Side-chain changes in a minibinder for an IrrE N-terminal-like domain-containing protein

The target is an IrrE N-terminal-like domain-containing protein, possibly one domain of it.

Target sequence: MNKYEELLQDASDDNIRVYESFDLNGDSPSTIKIDGLYIDGNIALDKNLKTTAEKACVLAEELGHHYTSHGNIIDLTHVQSRKQEHQARFHGYNRLIGLCGIISAFKAGCQNTYEIAEHLHVTEDYFQQCINCYREKYGICTTVDNYVIYFIPNLTVGERI

Starting binder, the first reference: NKNKKKLLYLEYLVGKYYRKLLRQLVKKDQKSFLKYKDKYYKAKKLYLKIEDKEEKKKKKKKQ

Co-folded model of the target and the binder:
């Protein structure tokens, strides 16, 4: 199974219904464009998403809304704060990429963001957004086991002896 | 105040359109879905805009 199909199975296992055949945007230029939407245990993905990598990224974010929005004031108001949007995206980044995913890509010999994104089966834009988020959270570098991941000035992975 | 009253009304609208939007998704009604999706996001965008203005006002008054 590809990554998108795995996420669909995970959603199904948690009784989250996913709708893949809706046009979320229509033809009108006056609407706010969205790729996905989470509502109360239901996820809609725009039918015009092009690749399984793109679908996986969108689905991971929408699942992030499910897992990070348990029983809080937002369910009552249905208005998501900037913090809650960030938490949902962060959950998706950790699920599809993670610090271990970055290490895996470097160990596989990936030399640029395109190769890393292909290795992880995510879009290059999604990967860049993830790295921007991790840079803000971890700063210059962070450690995982024998590895040091540097985010500044550029993404690199070093191995400690 | 006037903006607080607007926020309460917009909160009501967001909740209303949220429930209608869910209903159209379950019914698989594409046209109505798009209608309520636009109303939902317009109300949500305006709510957040006014909320941001009120947060800035609070910071100014407290200094």
């Amino acid at each position: 199974m590809n990554k998108y199909e795995e996420l669909l199975q995970d959603a199904s296992d948690d009784n989250i219904r996913v709708y893949e055949s809706f046009d979320l945007n229509g033809d009108s230029p006056s609407t706010i464009k969205i790729d996905g939407l989470y509502i109360d245990g239901n996820i809609a993905l725009d039918k015009n998403l092009k690749t399984t990598a793109e679908k996986a990224c969108v689905l991971a974010e929408e699942l992030g809304h499910h897992y990070t929005s348990h029983g809080n004031i937002i369910d009552l108001t249905h208005v998501q704060s900037r913090k809650q949007e960030h938490q949902a995206r962060f959950h998706g980044y950790n699920r599809l990429i993670g610090l271990c995913g970055i290490i895996s890509a470097f160990k596989a010999g990936c030399q640029n963001t395109y190769e890393i994104a292909e290795h992880l089966h995510v879009t290059e834009d999604y990967f860049q957004q993830c790295i921007n988020c991790y840079r803000e959270k971890y700063g210059i570098c962070t450690t995982v086991d024998n590895y040091v991941i540097y985010f500044i000035p550029n993404l690199t992975v070093g191995e400690r002896i | 105040n006037k903006n607080k009253k607007k926020l309460l009304y917009l909160e009501y609208l967001v909740g209303k359109y949220y429930r209608k939007l869910l209903r159209q998704l379950v019914k698989k009604d594409q046209k109505s879905f798009l209608k309520y999706k636009d109303k939902y996001y317009k109300a949500k965008k305006l709510y957040l805009k006014i909320e941001d203005k009120e947060e800035k006002k609070k910071k100014k008054k407290k200094q």

All structures here, and every gain or loss in binding, are computed predictions that no measurement has confirmed.

Problem. What happens when Leu25, in the binder's first helix, changes to Tyr?

Solution. The variant scores far below the reference. Leu25 rests against the target's Tyr19, Phe22 and Ala44, whereas with Tyr the model finds no reliable placement for the binder. This hydrophobic patch may lack room for a long, rigid ring. Leu25 stays.

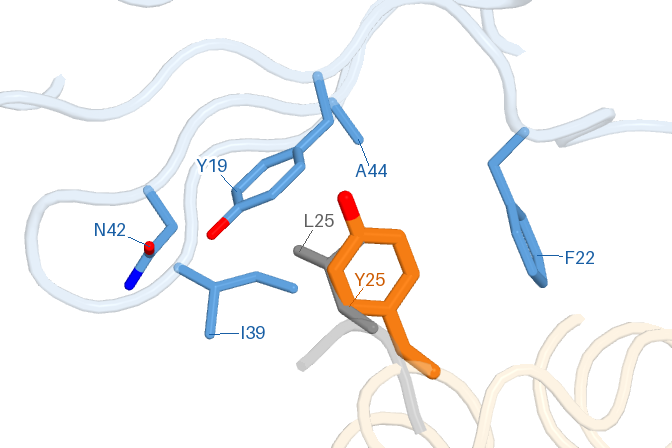
Binder Leu25 to Tyr, with the old side chain gray, the new one orange, and target residues including Tyr19, Phe22 and Ala44 blue. Each close-up shows one of several predicted models, with close polar atoms joined by dashes; the text counts only contacts that most of the models share.

Problem. How does the binder fare with Leu21 to Ala, one turn earlier?

Solution. It underperforms in silico. Leucine lies against the target's Leu37 and Ile39, but alanine only grazes Ile39. Binder Leu34 also loses touch with target Gly26. A methyl group is probably too small to cover this nonpolar surface, and the change is dropped.

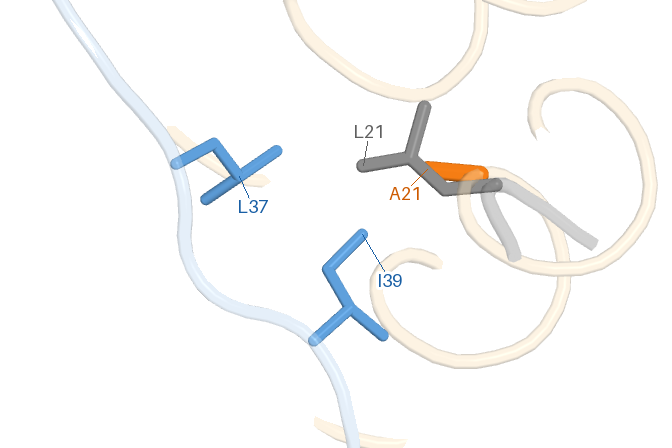
Binder Leu21 to Ala, with target Leu37 and Ile39.

Problem. What follows from Gln30 to Phe and Leu34 to Gln, both in the binder's second helix?

Solution. The modelled interface deteriorates sharply. Gln30 hydrogen-bonds to the backbone of target Asp23, while Phe30 cannot and leans on target Phe22. Gln34 picks up a bond to that backbone but abandons leucine's packing on the target loop at Leu24, Asn25 and Gly26. Binder Leu22 and Leu25 also lose some packing. Either change could be responsible, and neither is kept.

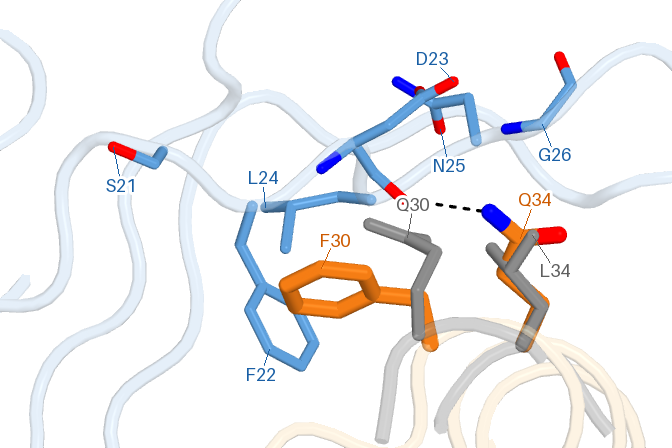
Binder Gln30 to Phe and Leu34 to Gln, with the target segment from Ser21 to Gly26.

Problem. What is the effect of changing binder Leu21 to Gln?

Solution. The variant ranks lower. Glutamine reaches target Ile39 but not Leu37, and binder Glu11 and Tyr18 lose their packing on target Thr77 and Asp40, respectively. Together with the alanine result, this suggests that the position needs hydrophobic character as well as size. Leucine remains.

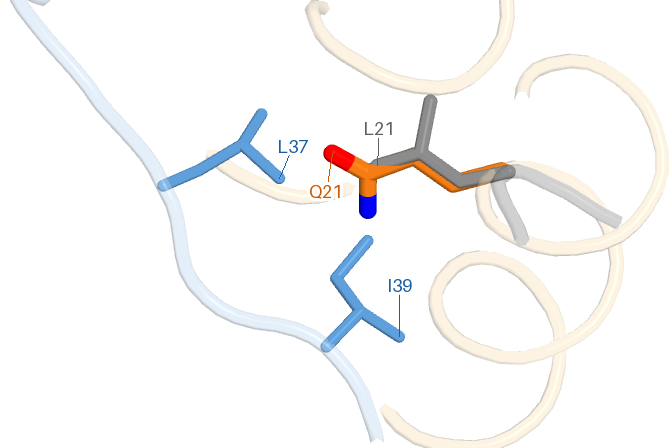
Binder Leu21 to Gln, with target Leu37 and Ile39.

Problem. How does Tyr41 to Phe, in the binder's second helix, compare?

Solution. It scores about level with the reference. Both rings sit against the target's Ile32, Ile34 and Leu37, so the hydroxyl appears dispensable among these aliphatic side chains. With nothing gained, the reference keeps Tyr41.

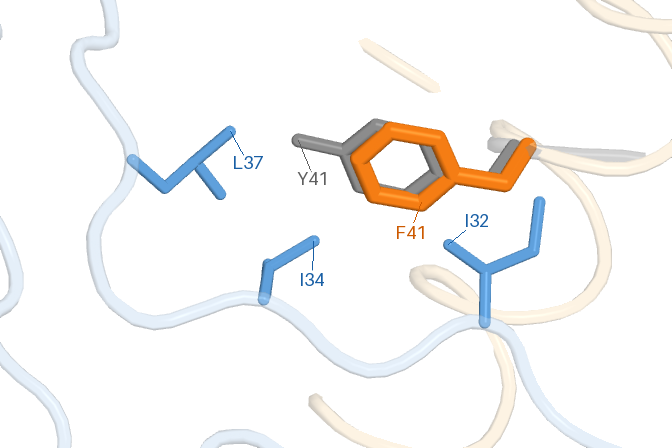
Binder Tyr41 to Phe, with target Ile32, Ile34 and Leu37.

Problem. What if Leu21 to Gln is combined with Asp29 to Thr, in the loop between the binder's helices?

Solution. By the model, this variant is much less likely to bind. In the reference, Leu21 covers target Leu37 and Ile39 and Asp29 just brushes target Phe22, but the variant has no dependable docked position. Gln21 alone costs less, so Thr29 seems to add harm, which the faint contact of Asp29 does not explain. Both changes are discarded.

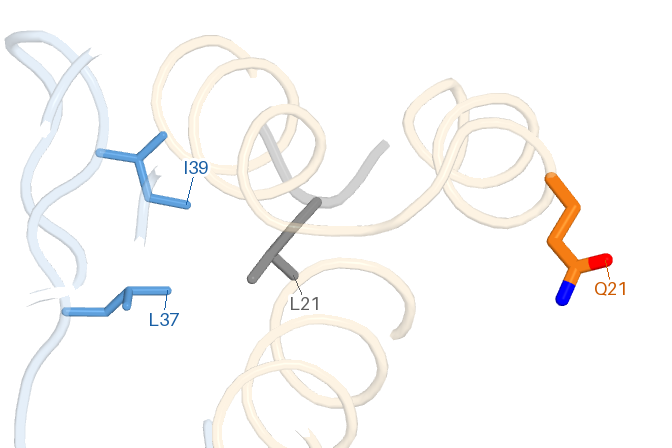
Binder Leu21 to Gln, with the variant laid onto the earlier design's pose beside target Leu37 and Ile39.

Problem. What comes of Tyr41 to His together with Tyr47 to Glu in the binder?

Solution. The pair scores below the reference. The smaller, more polar His41 retains target Ile32 but not Ile34 or Leu37, and Glu47 gives up tyrosine's contact with target Val79. Binder Tyr18 also moves its backbone hydrogen bond from target Asp40 to Tyr38. Lost hydrophobic cover at either changed position could explain the result, and both tyrosines stay.

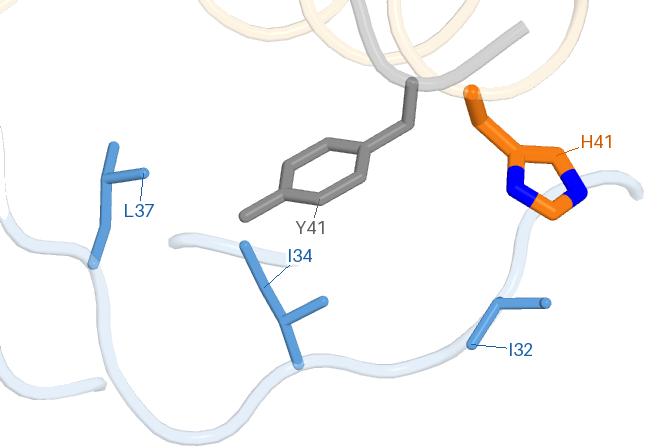
Binder Tyr41 to His, with target Ile32, Ile34 and Leu37.

Problem. How does the model respond to Lys37 to Arg in the binder's second helix?

Solution. The modelled interface deteriorates. Lysine hydrogen-bonds to target Asn25 and the backbones of Leu24 and Ile32, while lying against Ile34. Arginine keeps the Leu24 and Asn25 bonds but loses Ile32 and Ile34, and binder Leu21 comes away from target Leu37 and Ile39. The charge is unchanged, so lysine's compact tip probably fits this loop better. Lys37 is retained.

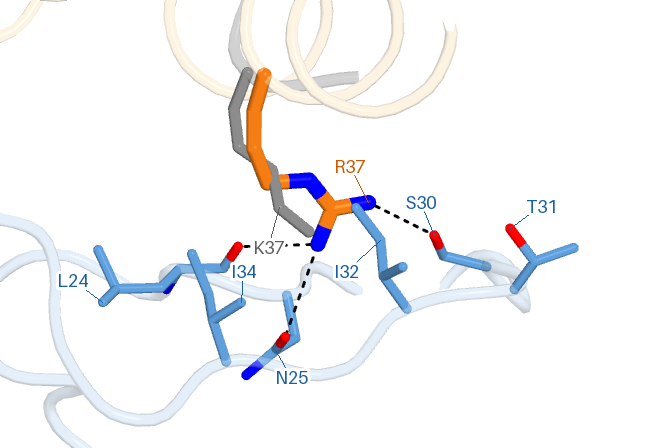
Binder Lys37 to Arg, with target residues including Leu24, Asn25, Ile32 and Ile34.

Problem. And the same change further along that helix, Lys44 to Arg?

Solution. The ranking is essentially unchanged. Arginine preserves the salt bridge to target Glu85 and adds a hydrogen bond to the backbone of Gln80, while binder Leu48 loses target Val79. Either basic residue seems acceptable here, and the reference keeps lysine.

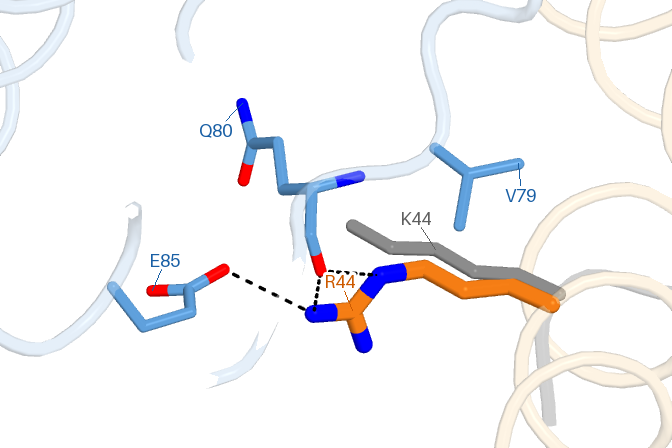
Binder Lys44 to Arg, with target Val79, Gln80 and Glu85.

Problem. What does Tyr18 to Trp do in the binder's first helix?

Solution. It performs about as well as the reference in silico. Both rings lie against target Ile39, Asp40 and His78. Tyrosine's bond to the Asp40 backbone gives way to hydrogen bonds with Asp40 and His78, and binder Leu48 again loses target Val79. The site seems to accept a larger ring without rewarding it, so Tyr18 stays.

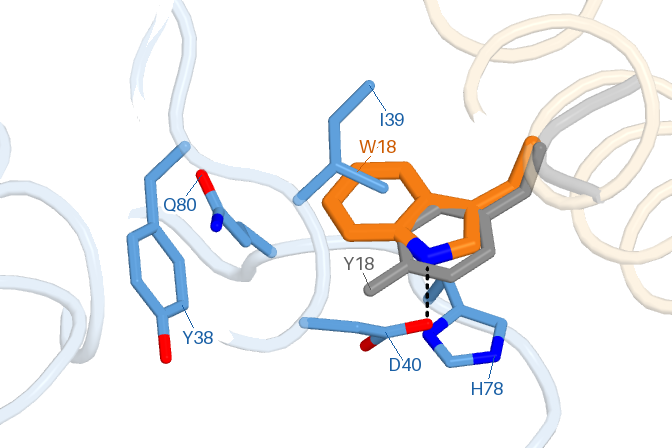
Binder Tyr18 to Trp, with target residues including Ile39, Asp40 and His78.

Problem. What is the result of Leu22 to Lys, one turn along the same helix?

Solution. The variant outperforms the reference in silico. Leucine touches target Ile39 and Asn42. Lysine still packs against Ile39, but now also meets Asp40 and forms a salt bridge with it. The likely advantage is that its hydrocarbon stem does leucine's job while its charged tip pairs with the acid. The Lys22 variant becomes the reference.

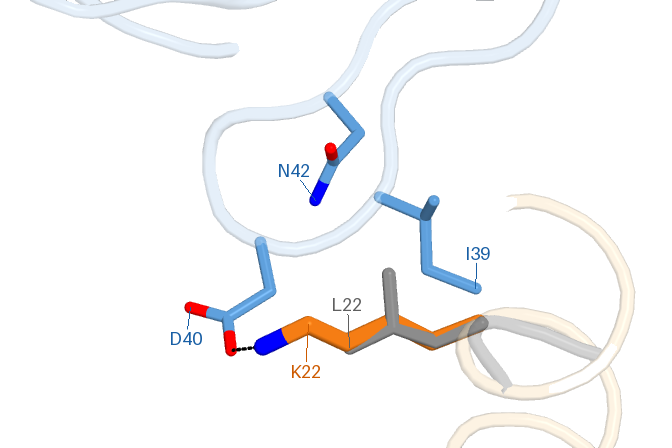
Binder Leu22 to Lys, with target Ile39, Asp40 and Asn42.

Problem. With Lys22 in place, how do Tyr18 to Phe and Leu25 to Asp fare together?

Solution. They rank far lower. Phe18 keeps target Ile39 and His78 but loses Asp40, backbone hydrogen bond included. Asp25 finds no lasting partner where leucine covers target Tyr19, Phe22 and Ala44, and binder Leu21, Lys22 and Lys28 also lose some packing. A carboxylate facing a hydrophobic patch is a plausible cause, though it is not tested alone. Neither change is adopted.

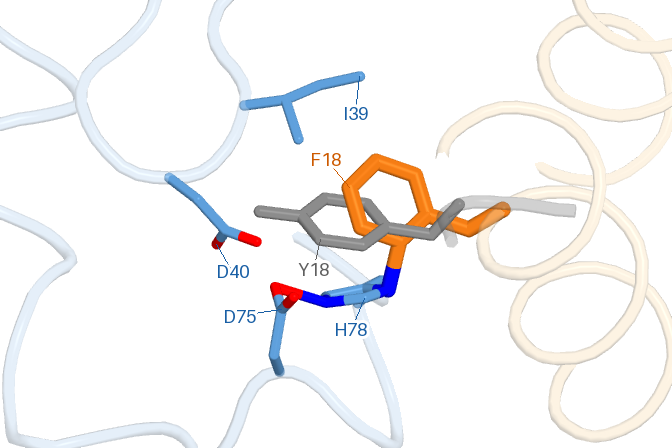
Binder Tyr18 to Phe, with target residues including Ile39, Asp40 and His78.

Problem. What happens with Leu21 to Phe and Tyr41 to Met, one in each binder helix?

Solution. The variant scores far below the reference, and the model cannot place it with confidence. Leu21 and Tyr41 both contact target Leu37, with Ile39 beside the former and Ile32 and Ile34 beside the latter. Both replacements are hydrophobic, so shape may be the difficulty, but the blame cannot be divided. The reference stands.

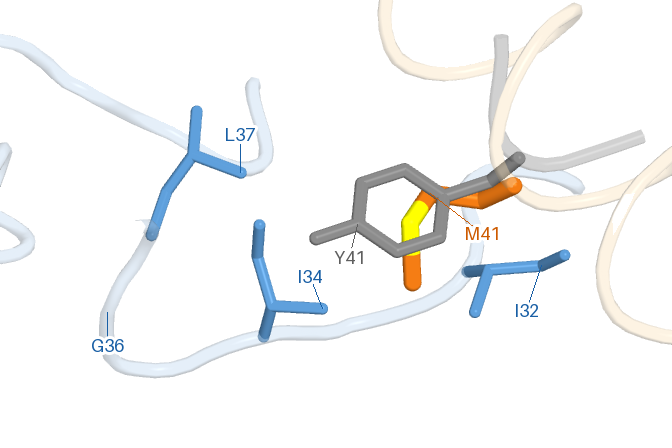
Binder Tyr41 to Met, with target Ile32, Ile34, Gly36 and Leu37.

Problem. How does Lys28 to Tyr, in the binder's loop, perform alongside Leu34 to Ser?

Solution. The variant is less likely to bind, by the model. Tyr28 keeps lysine's contact with target Phe22, adds Tyr19 and hydrogen-bonds to Arg17. Ser34 bonds to the backbone of target Gly26 but loses leucine's packing across Leu24 to Gly26, and binder Lys37 loses a bond that it makes to target Thr31 in this reference. The new contacts may not repay the lost packing. Both changes are set aside.

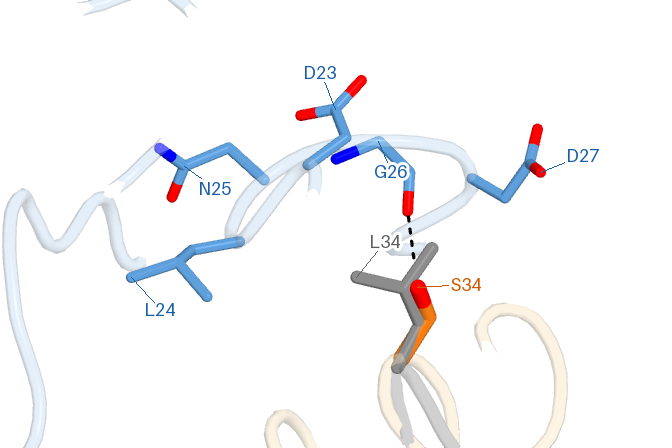
Binder Leu34 to Ser, with the target segment from Asp23 to Asp27.

Problem. What is the outcome of Tyr18 to Gly with Asp52 to Glu in the binder?

Solution. The variant ranks about the same as the reference. Gly18 loses target Asp40 and His78 and scarcely reaches Ile39, while binder Leu21 loses its packing too. In the second helix, Glu52 keeps the salt bridge to target Arg82 and also packs against it. The contacts do not explain why so much loss costs so little: Glu52 may compensate, or Tyr18 may matter less than it appears to. Neither change is carried forward.

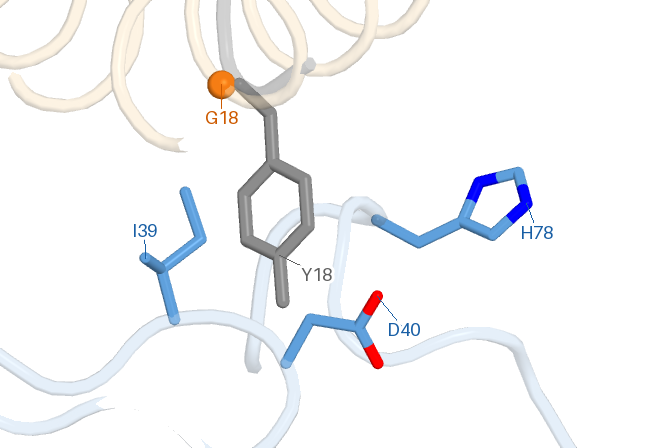
Binder Tyr18 to Gly, with target Ile39, Asp40 and His78.

Problem. What follows from Phe33 to Tyr and Leu48 to Phe in the binder's second helix?

Solution. The pair underperforms badly in silico. Tyr33 keeps target Phe22 and Leu24 and adds a bond to the Leu24 backbone, but loses Leu37, as do binder Leu21 and Tyr41. Phe48 extends leucine's contact with target Val79 to Gln80 and Ser81. The added hydroxyl may disturb the packing around target Leu37, although Phe48 could also contribute. The reference is unchanged.

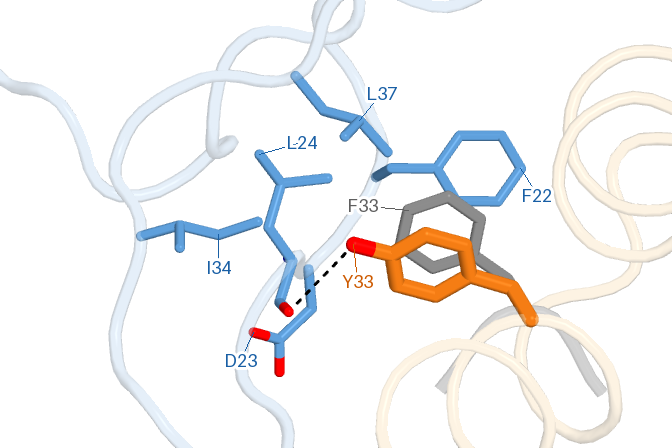
Binder Phe33 to Tyr, with target residues including Phe22, Leu24 and Leu37.

Problem. How do Glu11 to Arg, in the binder's first helix, and Tyr41 to Trp compare with the reference?

Solution. Together they score below it. Glu11 rests on target Thr77, which arginine hardly touches. Trp41 holds target Ile32 and Ile34 but misses Leu37. The larger ring may fit less well than Tyr or Phe, or the charge reversal may be costly. Neither change is kept.

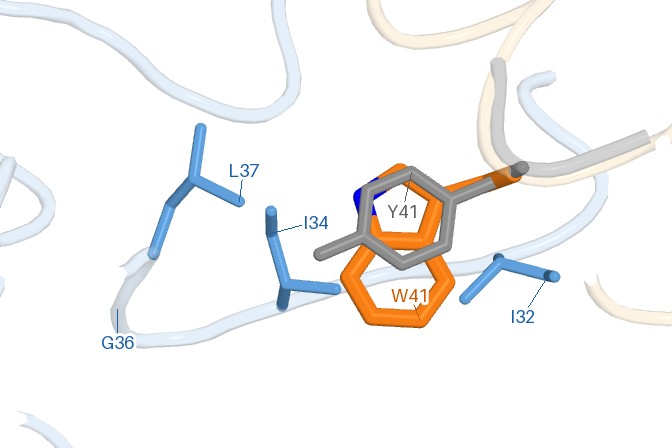
Binder Tyr41 to Trp, with target Ile32, Ile34, Gly36 and Leu37.

Problem. What do Gln30 to Asn and Leu48 to Gln do to the binder?

Solution. The modelled interface improves. Asn30 preserves the packing and backbone hydrogen bond at target Asp23 and adds contact with Phe22. Gln48 trades target Val79 for Arg82, a more natural neighbour for a polar side chain. Binder Lys37 regains a bond to target Asn25. The gain comes despite binder Leu21 leaving target Leu37, Lys28 leaving Phe22, and Lys44 losing its salt bridge to Glu85. Neither change can be credited separately, and both join Lys22 in the new reference.

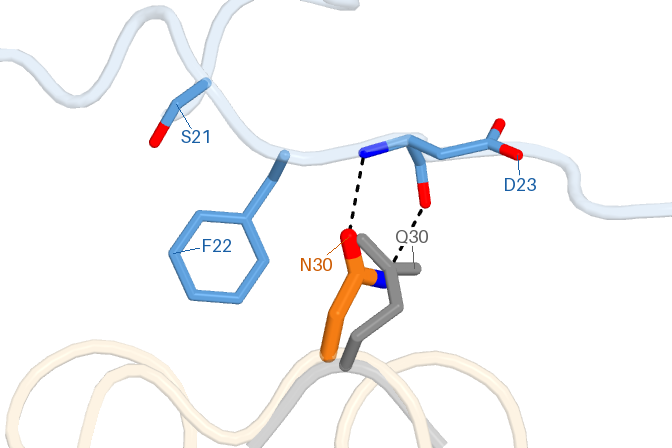
Binder Gln30 to Asn, with target Ser21, Phe22 and Asp23.

Problem. From this reference, what is the effect of Val14 to Ala, in the binder's first helix, with Asn30 to Asp?

Solution. The variant ranks far lower. Valine fits against target His78 and Val79, which alanine only skims. Asp30 keeps target Phe22 but loses Asp23, plausibly because it lacks the amide's hydrogen-bond donor and brings a like charge. Binder Tyr41 also loses target Leu37, while Lys44 recovers its salt bridge. Either change could drive the decline, and both are dropped.

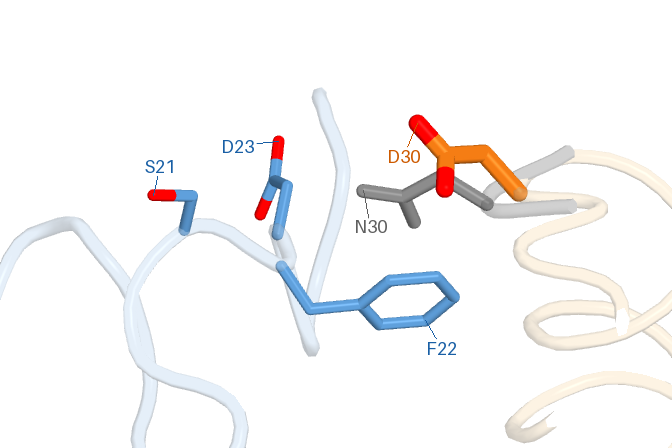
Binder Asn30 to Asp, with target Ser21, Phe22 and Asp23.

The best design overall carries Leu22 to Lys, Gln30 to Asn and Leu48 to Gln. It ranks above the starting binder, and its interface is predicted with confidence.

Final sequence: NKNKKKLLYLEYLVGKYYRKLKRQLVKKDNKSFLKYKDKYYKAKKLYQKIEDKEEKKKKKKKQ

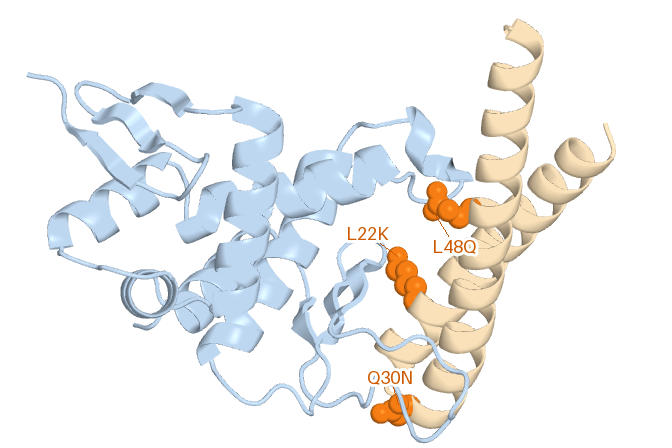
The final complex, with the target pale blue, the binder pale orange and the side chains that differ from the start as orange spheres.

Against this target, the predictions favor a closely fitted hydrophobic centre. Binder Leu21 covers target Ile39, and Leu25 covers Tyr19, Phe22 and Ala44. Binder Phe33 meets target Phe22, Leu24 and Leu37, while Tyr or Phe at binder position 41 meets Ile32, Ile34 and Leu37. Binder Leu34 and Val14 add packing on the target's Leu24 to Gly26 loop and on His78 and Val79, respectively, though changes at 14, 33 and 34 are tested only in pairs.

Around that centre, the model favors specific polar partners: lysine at binder position 22 for target Asp40, lysine at 37 for the target backbone at Leu24 and Ile32, and a neutral amide at 30 for the Asp23 backbone, with Asn30 best supported alongside Gln48 near target Arg82. Binder positions 18 and 44 appear more forgiving.

The clearest changes to avoid, on these predictions, are Ala or Gln at binder position 21, Tyr at 25 and Arg at 37. Paired changes also argue, less firmly, against an acid at 25 or 30, a polar residue at 34, a hydroxyl at 33, and trading hydrophobic packing for extra hydrogen bonds.